# Shaping a minibinder against an acyl-CoA thioester hydrolase

The target was an acyl-CoA thioester hydrolase from Celerinatantimonas, possibly a single domain of the protein. Its binding site combined an exposed β-strand edge, a neighboring helical surface and a largely hydrophobic patch.

Target sequence: MAQLTLRVYYEDTDAGGIVYHANHLKYMERGRTEMLRDLGYEQDVLMAEGLAFVASEVNIKYHHPARFNELLTVTTEIEKLRRVGILFHQSIHNQALKLIASADVMIASIDPNLMKPKVIPAKMKEVFQRAL

Starting binder sequence: MSELEEFALFLARFFADFLFLRFKKKPEYSFKIEEFKKDGDTATATLRVYRRGPDGSYDFSVYIRVTINADDDDDTFYVRYKLLDSDLDDD

Folding the sequences together gives this model.
């Protein structure tokens, strides 16, 4: 389980100060990026070595609006490992612990030059398994 | 086109950009609306995404489907984004 704290800025919101639905995916992507970084993986290095991660499916539920200037916590957990994929569960809560959004995110591991599935390297899979 | 259908289409275009623009080797993408429909509280938009290769031909396409459902019982609103490429679904 990894956590990322971020602030809602006006650039993320509509005229009424409510976060656009698409921006929750950006927040969750940051959460996954920082989780991989904490596990020792810089995704620009991985891409230069021929491995990338892309979202192949996102099932997201919006429970409560997030508003300008709220402090949000993105929680990221690996739910399941596949040979060429990672299933994440992610949630976003505000500073009052209100559930803002929750999602199941299927990430595919790919060769970014071919845009085809690529097996997750065994050492990396061992690292991910310890984070289950 | 309803507001929900317009929103689903917007999210599908967003998801395509989110997936593909970060790959700097990929030049341009174009989108073709394949389907949008509304059935009760559910709206679905399907886009076909084409990638233009260096020689000007399109050498890659996938479908992106976004389904939006409004559930009044819990004030829960959910969205499913799906990249329709069976190779990415294999274990």
């Amino acid at each position: 389980m990894a956590q990322l704290t971020l602030r809602v800025y006006y650039e993320d919101t509509d005229a009424g100060g409510i976060v656009y639905h698409a921006n929750h995916l950006k927040y969750m992507e940051r959460g996954r990026t920082e989780m991989l970084r904490d596990l020792g993986y810089e995704q620009d290095v991985l891409m230069a070595e021929g491995l990338a991660f892309v979202a192949s499916e996102v099932n997201i539920k919006y429970h409560h609006p997030a508003r300008f200037n709220e402090l949000l916590t993105v929680t990221t957990e690996i739910e399941k490992l596949r040979r060429v994929g990672i299933l994440f569960h992610q949630s976003i809560h505000n500073q009052a612990l209100k559930l803002i959004a929750s999602a199941d995110v299927m990430i595919a591991s790919i060769d970014p030059n071919l845009m085809k599935p690529k097996v997750i390297p065994a050492k990396m899979k061992e690292v991910f398994q310890r984070a289950l | 086109m309803s507001e929900l259908e317009e929103f689903a289409l917007f999210l599908a275009r967003f998801f395509a950009d989110f997936l593909f623009l970060r790959f700097k080797k990929k030049p341009e993408y174009s989108f073709k609306i394949e389907e949008f429909k509304k059935d009760g509280d559910t709206a679905t938009a399907t886009l076909r995404v084409y990638r233009r290769g260096p020689d000007g031909s399109y050498d890659f396409s996938v479908y992106i489907r976004v389904t939006i459902n409004a559930d009044d019982d819990d004030d829960t609103f959910y969205v499913r984004y799906k990249l329709l490429d069976s190779d990415l679904d294999d274990d």

The 91-residue binder paired its fourth strand with the target's edge, from Ser56 to Tyr62. Its first helix ran alongside, from target His21 past Ala55 to the patch around Met115. All structures here were modeled, so every effect on binding is a prediction rather than a measurement.

Each variant carried several binder substitutions and was compared with the incumbent, the best design up to that point.

## The helix face and the paired strand

The first variant, F15A, L19A and F60L, was predicted to diminish binding greatly. Binder Phe15 and Leu19 had both covered target Ala55, and neither alanine reached it, although binder Phe18 now did. Leu60 kept its predecessor's contact with target Met115, but binder Phe20 and Phe23 lost contacts. A side chain as small as Ala55 probably needs larger partners to fill the space around it.

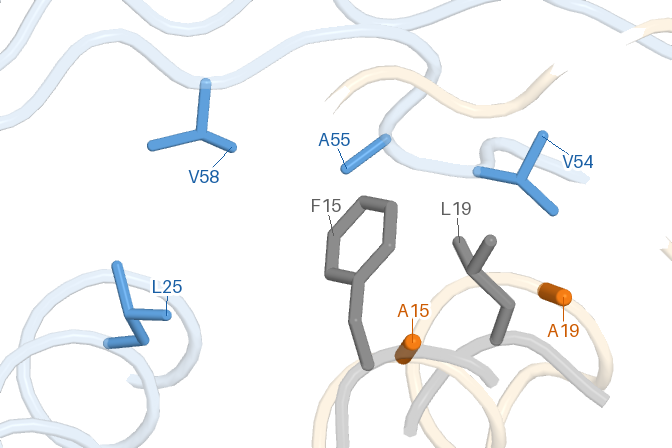
L19A and F15A near target Val54, Ala55 and Val58, with old side chains in gray, new ones in orange and target residues in blue. Dashes in these pictures mark polar contacts in a single prediction; some don't hold up in repeat predictions, and the text doesn't count them.

F23L with F77L left predicted binding essentially unchanged. Binder Phe23 had spanned target Met47, Ala52, Val54, Pro112 and Met115, whereas leucine kept only Met115. Binder Leu77 preserved the contacts with target His21 and Tyr62, including the backbone hydrogen bond. Either both rings were dispensable or the effects offset each other. The starting design remained the incumbent.

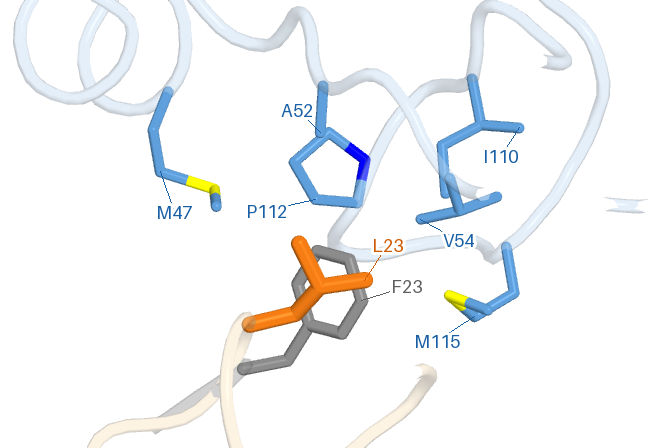
F23L beside target Met47, Ala52, Val54, Pro112 and Met115.

Pairing F77Y with R80E was predicted to diminish binding. Binder Tyr77 stayed against target Tyr62 but left His21. Binder Arg80 had formed a salt bridge with target Glu57 and touched Asn59; glutamate instead placed one negative charge near another, a plausible source of repulsion.

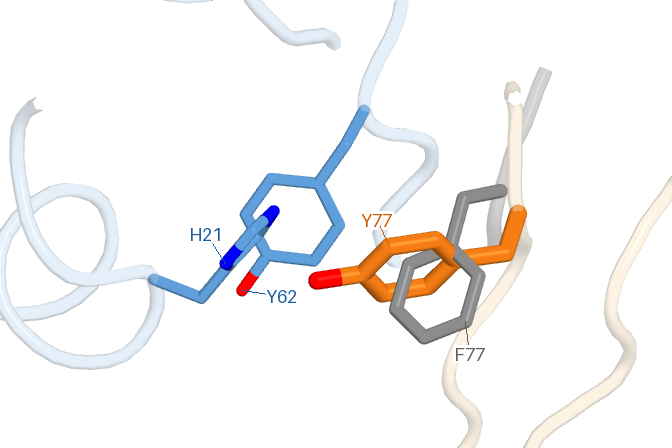
F77Y beside target His21 and Tyr62.

For R51K, Y81W and L88N, the prediction was sharply diminished binding. No reliable bound arrangement emerged. Binder Arg51 had only grazed the target and Leu88 had made no lasting contact, but Tyr81 had nestled against target Leu25 and Val58. Tryptophan may have been too large for that space.

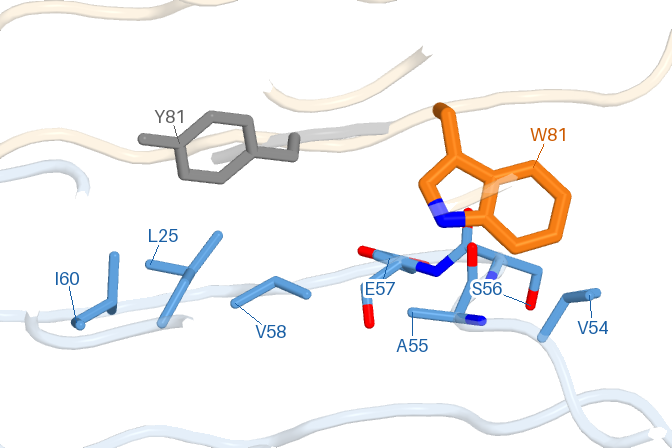
Y81W, overlaid on the earlier design's pose, near target Leu25, Val58 and Ile60.

F7W, F60D and D91P together were predicted to diminish binding. Binder Trp7 still met target His21, and position 91 stayed clear of the target. Asp60, however, gave up Phe60's contact with target Met115, as might be expected of a short, charged group facing methionine. Binder Arg22 gained polar links to target Glu29 and Gln43, while the helix lost contacts with target Ala55 and Met115.

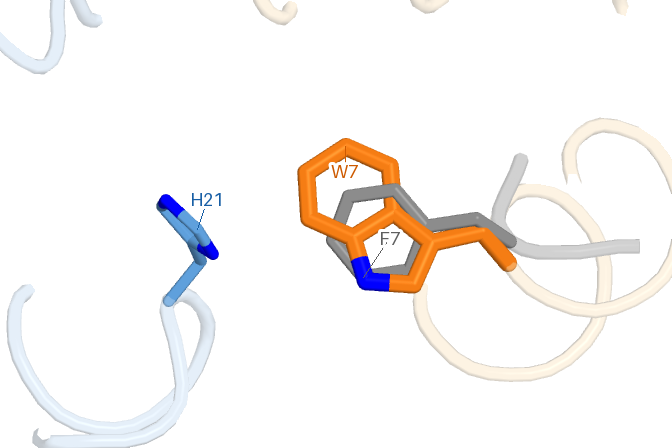
F7W beside target His21.

A large drop in predicted binding followed T76I, V79L and Y81L. The backbone hydrogen bonds at binder positions 79 and 81 survived, and Leu79 added contact with target Ile60. Yet Leu81 lost the ring's contacts with target Leu25 and Val58, and Ile76 left target Lys61. Strand pairing alone appeared insufficient without side chains that fitted the adjoining surface.

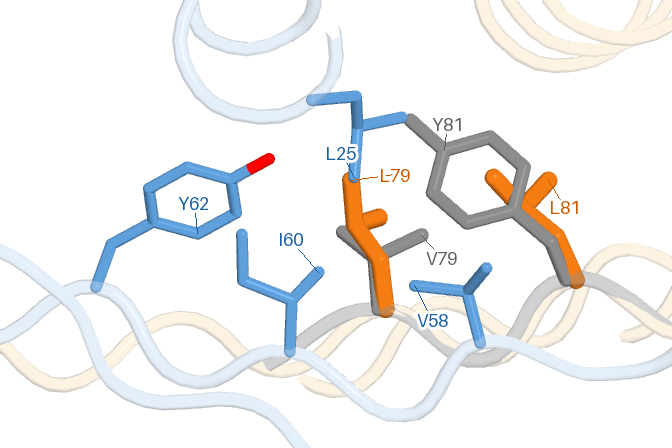
Y81L and V79L near target Leu25, Val58, Ile60 and Tyr62.

## The His21 end and the Met115 patch

The variant bearing F7V and D75E was predicted to diminish binding greatly. Binder Val7 no longer reached target His21, and Glu75 lost aspartate's glancing contact with target Tyr62. Farther away, binder Leu19 left target Ala55 and binder Tyr81 left target Leu25. Valine may have been too short, and it also suits helices less well than phenylalanine.

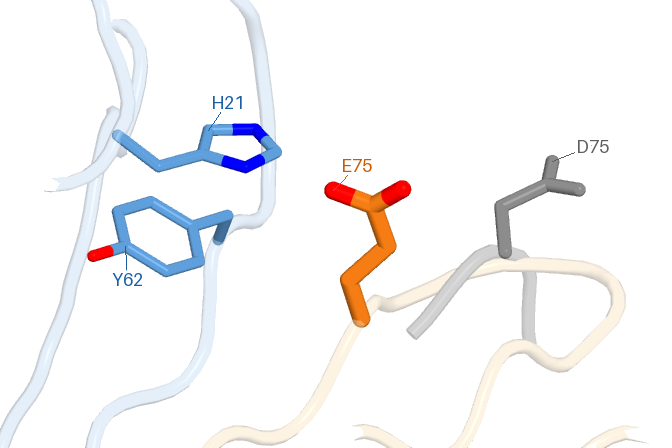
D75E near target His21 and Tyr62, with the old binder overlaid on the new pose.

Combining R22M and V79Y was predicted to diminish binding severely. The complex could not be modeled with confidence. Binder Arg22 had hydrogen-bonded to the backbone of target Phe53, a role that methionine's side chain cannot fill. Tyrosine also added considerable bulk where binder Val79 had fitted against target Tyr62.

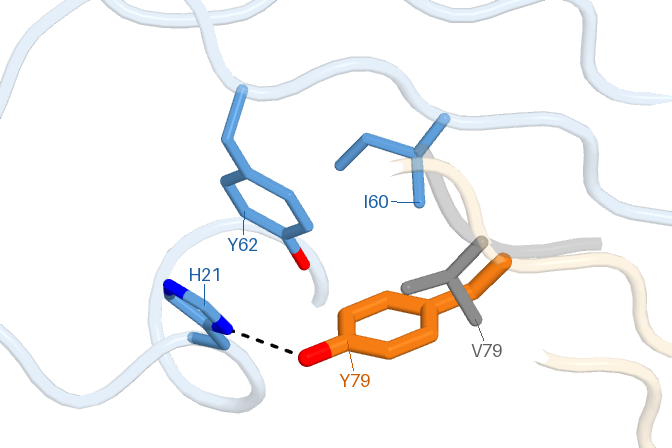
V79Y beside target His21, Ile60 and Tyr62.

Predicted binding fell steeply with F20K, F23I and K26N. The binder's placement became uncertain. Its Lys26 had made no persistent contact, whereas its Phe20 and Phe23 had both touched target Met115. Exchanging those rings for a charge and a β-branched side chain may have spoiled the cover over this hydrophobic patch.

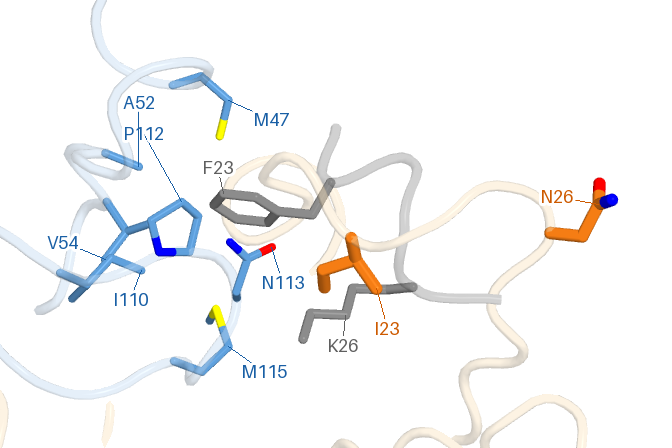
F23I and K26N near target Met47, Val54, Pro112, Asn113 and Met115.

L11E, F20N and F23W were jointly predicted to diminish binding. Binder Glu11 still touched target Ala22, but Asn20 lost target Met115 and Trp23 merely brushed target Met47. Binder Arg22 also lost its hydrogen bond to target Phe53. The larger ring covered less of the patch, suggesting that shape mattered more than size.

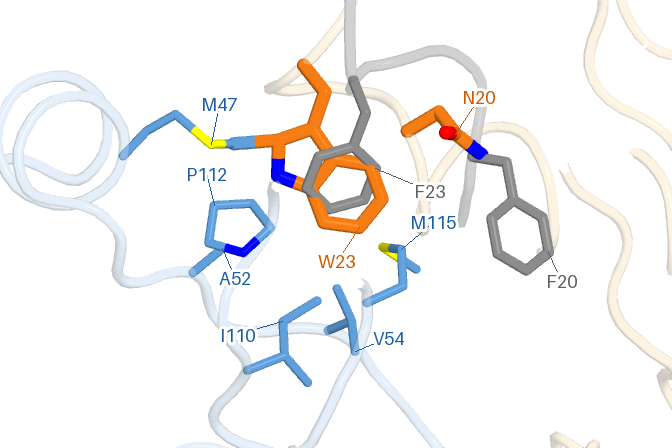
F23W and F20N near target Met47, Ala52, Val54 and Met115.

With K82A and D87F, the variant was predicted to diminish binding. Binder position 82 skimmed target Ser56 and Glu57 before and after. Phe87 gained contact with target Met115, while binder Leu19 left target Ala55. Removing a positive charge near Glu57 may have been costly, but the contacts gave no clear explanation.

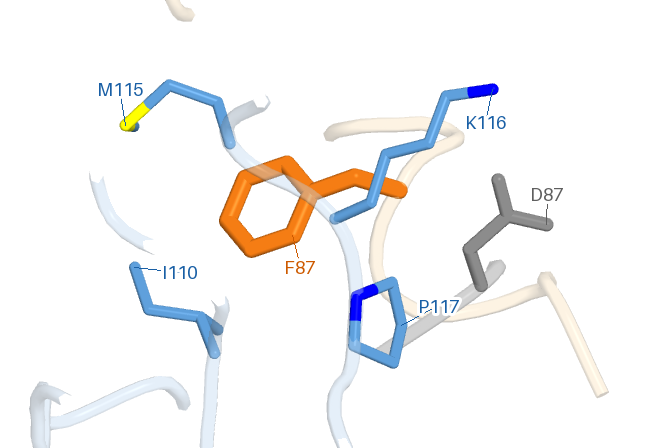
D87F near target Ile110, Met115, Lys116 and Pro117.

## Along the strand edge

F77L together with R80N was predicted to boost binding. Binder Leu77 again preserved the contacts with target His21 and Tyr62. Asn80 traded arginine's salt bridge for hydrogen bonds to both target Glu57 and Asn59, plausibly because a compact amide can donate and accept. Binder Tyr81 also gained a hydrogen bond to target Tyr62, and binder Lys82 settled against Glu57. Neither substitution was tested alone, and both were carried forward in the new incumbent.

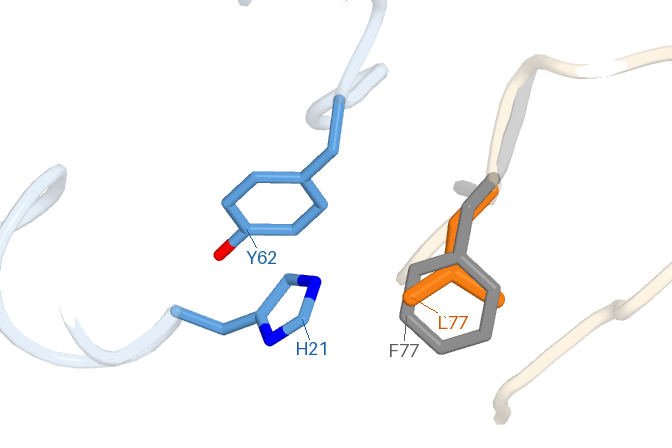
F77L beside target His21 and Tyr62.

Adding F20H, V79I and K82N was predicted to diminish binding greatly. No dependable complex was obtained. The substitutions put a more polar ring where binder Phe20 had met target Met115, enlarged binder Val79 beside target Tyr62, and removed the charge with which binder Lys82 had paired with target Glu57. Any of these could have contributed.

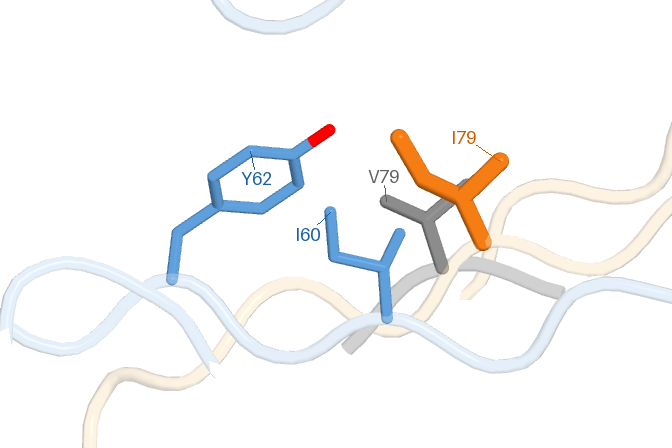
V79I beside target Ile60 and Tyr62.

The combination of L77I, V79F and N80L sharply diminished predicted binding. The model gave no trustworthy docking position. Leucine could not reproduce binder Asn80's side-chain hydrogen bonds to target Glu57 and Asn59, while Ile77 and Phe79 reshaped the face presented to target Tyr62. Crowding at position 79 was one possibility, since every larger residue tried there belonged to a much poorer variant.

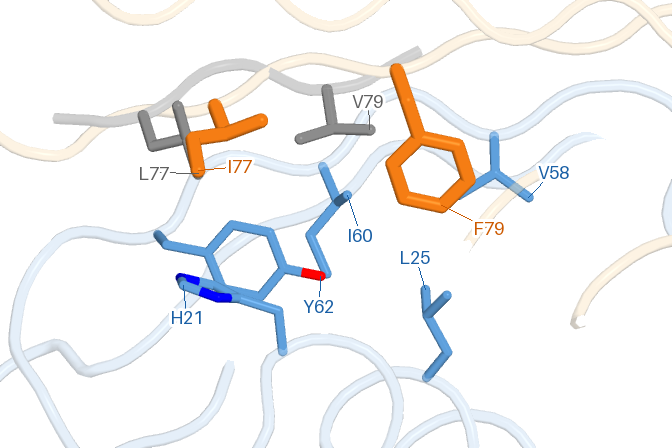
L77I and V79F near target His21, Ile60 and Tyr62.

F7L, Y81F and D91H were predicted to boost binding. Binder Leu7 retained target His21, which binder Leu11 now reached as well. Phe81 kept the contacts with target Leu25, Val58 and Ile60, giving up only the hydrogen bond to target Tyr62. His91 lost aspartate's salt bridge with target Arg82. A plain aromatic ring may have suited the nonpolar surroundings of position 81, though the contacts did not clearly account for the gain. All three substitutions passed into the new incumbent.

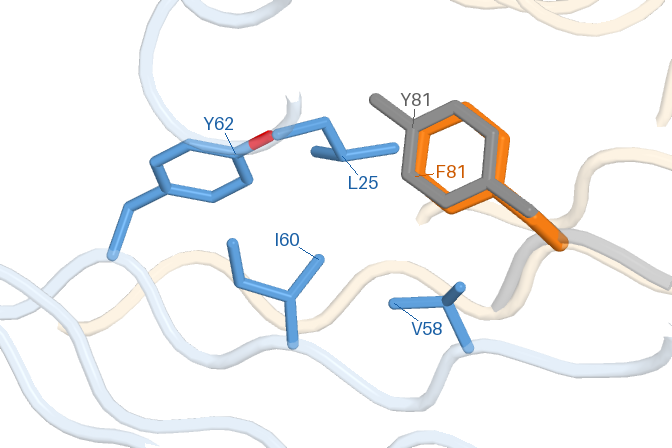
Y81F beside target Leu25, Val58, Ile60 and Tyr62.

## The Ser56 corner and the strand's flanks

K24S and L83F brought a large decline in predicted binding. Binder position 24 stayed away from the target. Phe83 kept leucine's backbone hydrogen bond to target Ser56 and extended onto Ala55, but binder Leu19 lost Ala55, and binder Phe18 and Phe20 lost target Leu25 and Met115, respectively. The new ring may have displaced the helix.

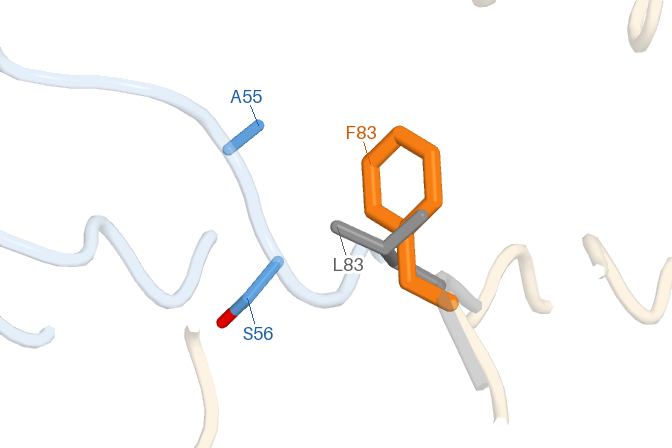
L83F beside target Ala55 and Ser56.

The variant with T76I, D89Q and D90P was predicted to diminish binding. Its tail gained contacts: binder Gln89 hydrogen-bonded to the backbone of target Ser56, while Pro90 bonded to target Arg82 and lay against Val84, Gly85, Met106 and Ala108. Meanwhile, binder Ile76 exchanged target Lys61 for Tyr62, and binder Phe81 lost target Ile60.

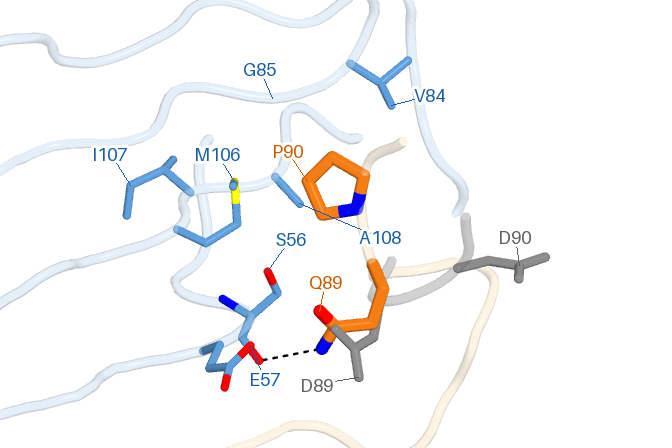
D90P and D89Q near target Ser56, Val84, Met106 and Ala108, with the old binder overlaid on the new pose.

Combining L19A with D89Q and D90P was also predicted to diminish binding. The tail made similar contacts, but binder Ala19 fell short of target Ala55, binder Phe18 left target Leu25, and binder Phe81 again lost target Ile60. That repeated loss suggested that attaching the tail might disturb the central fit.

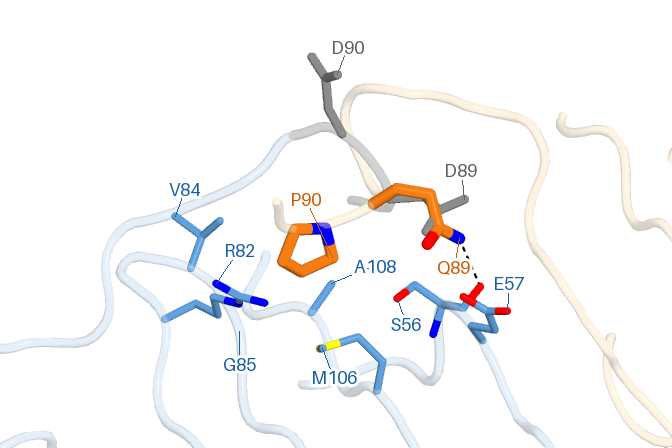
D90P and D89Q near target Ser56, Arg82, Val84 and Met106, with the old binder overlaid on the new pose.

Y78S with N80H diminished predicted binding. Binder Tyr78 had rested against target Lys61, which the much smaller serine only grazed. Binder His80 kept a hydrogen bond to target Glu57 but merely touched Asn59, and the helix lost contacts as well. The outer face of the strand seemed to benefit from both aromatic cover and well-matched polar groups.

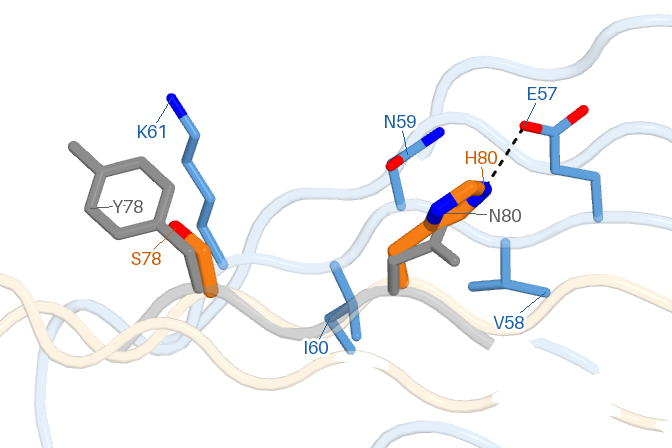
N80H and Y78S near target Glu57, Asn59 and Lys61.

## The complete interface

The best design carried F7L, F77L, R80N, Y81F and D91H. It was predicted to boost binding greatly over the starting design, and its interface was modeled with confidence.

Final binder sequence: MSELEELALFLARFFADFLFLRFKKKPEYSFKIEEFKKDGDTATATLRVYRRGPDGSYDFSVYIRVTINADDDDDTLYVNFKLLDSDLDDH

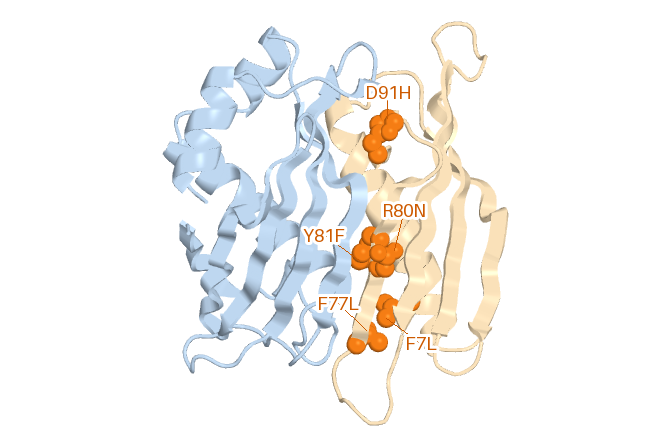
The final complex, with the target in pale blue, the binder in pale orange and side chains that differ from the start as orange spheres.

Because substitutions came in groups, the preferences at individual positions remained inferences. The predictions favored a strand whose positions 77, 79, 81 and 83 paired with the backbone of target Tyr62, Ile60, Val58 and Ser56. Their side chains needed to be nonpolar and closely fitted: leucine at 77, valine at 79, phenylalanine at 81 and leucine at 83. On the other face, the favored binder residues were Tyr78 against target Lys61, and Asn80 and Lys82 near target Glu57.

On the helix, the predictions favored a hydrophobic residue long enough to reach target His21 from position 7, with substantial nonpolar side chains at 15 and 19. Binder Arg22 anchored the helix to the backbone of target Phe53, while binder Phe20 and Phe23 covered the Met115 patch, although leucine at 23 appeared tolerable.

The predictions argued against extra bulk at binder positions 79, 81 and 83, polar replacements at 20 and 60, and negative charge facing target Glu57. They also gave no support to adding tail contacts at the expense of the fit between helix, strand and target.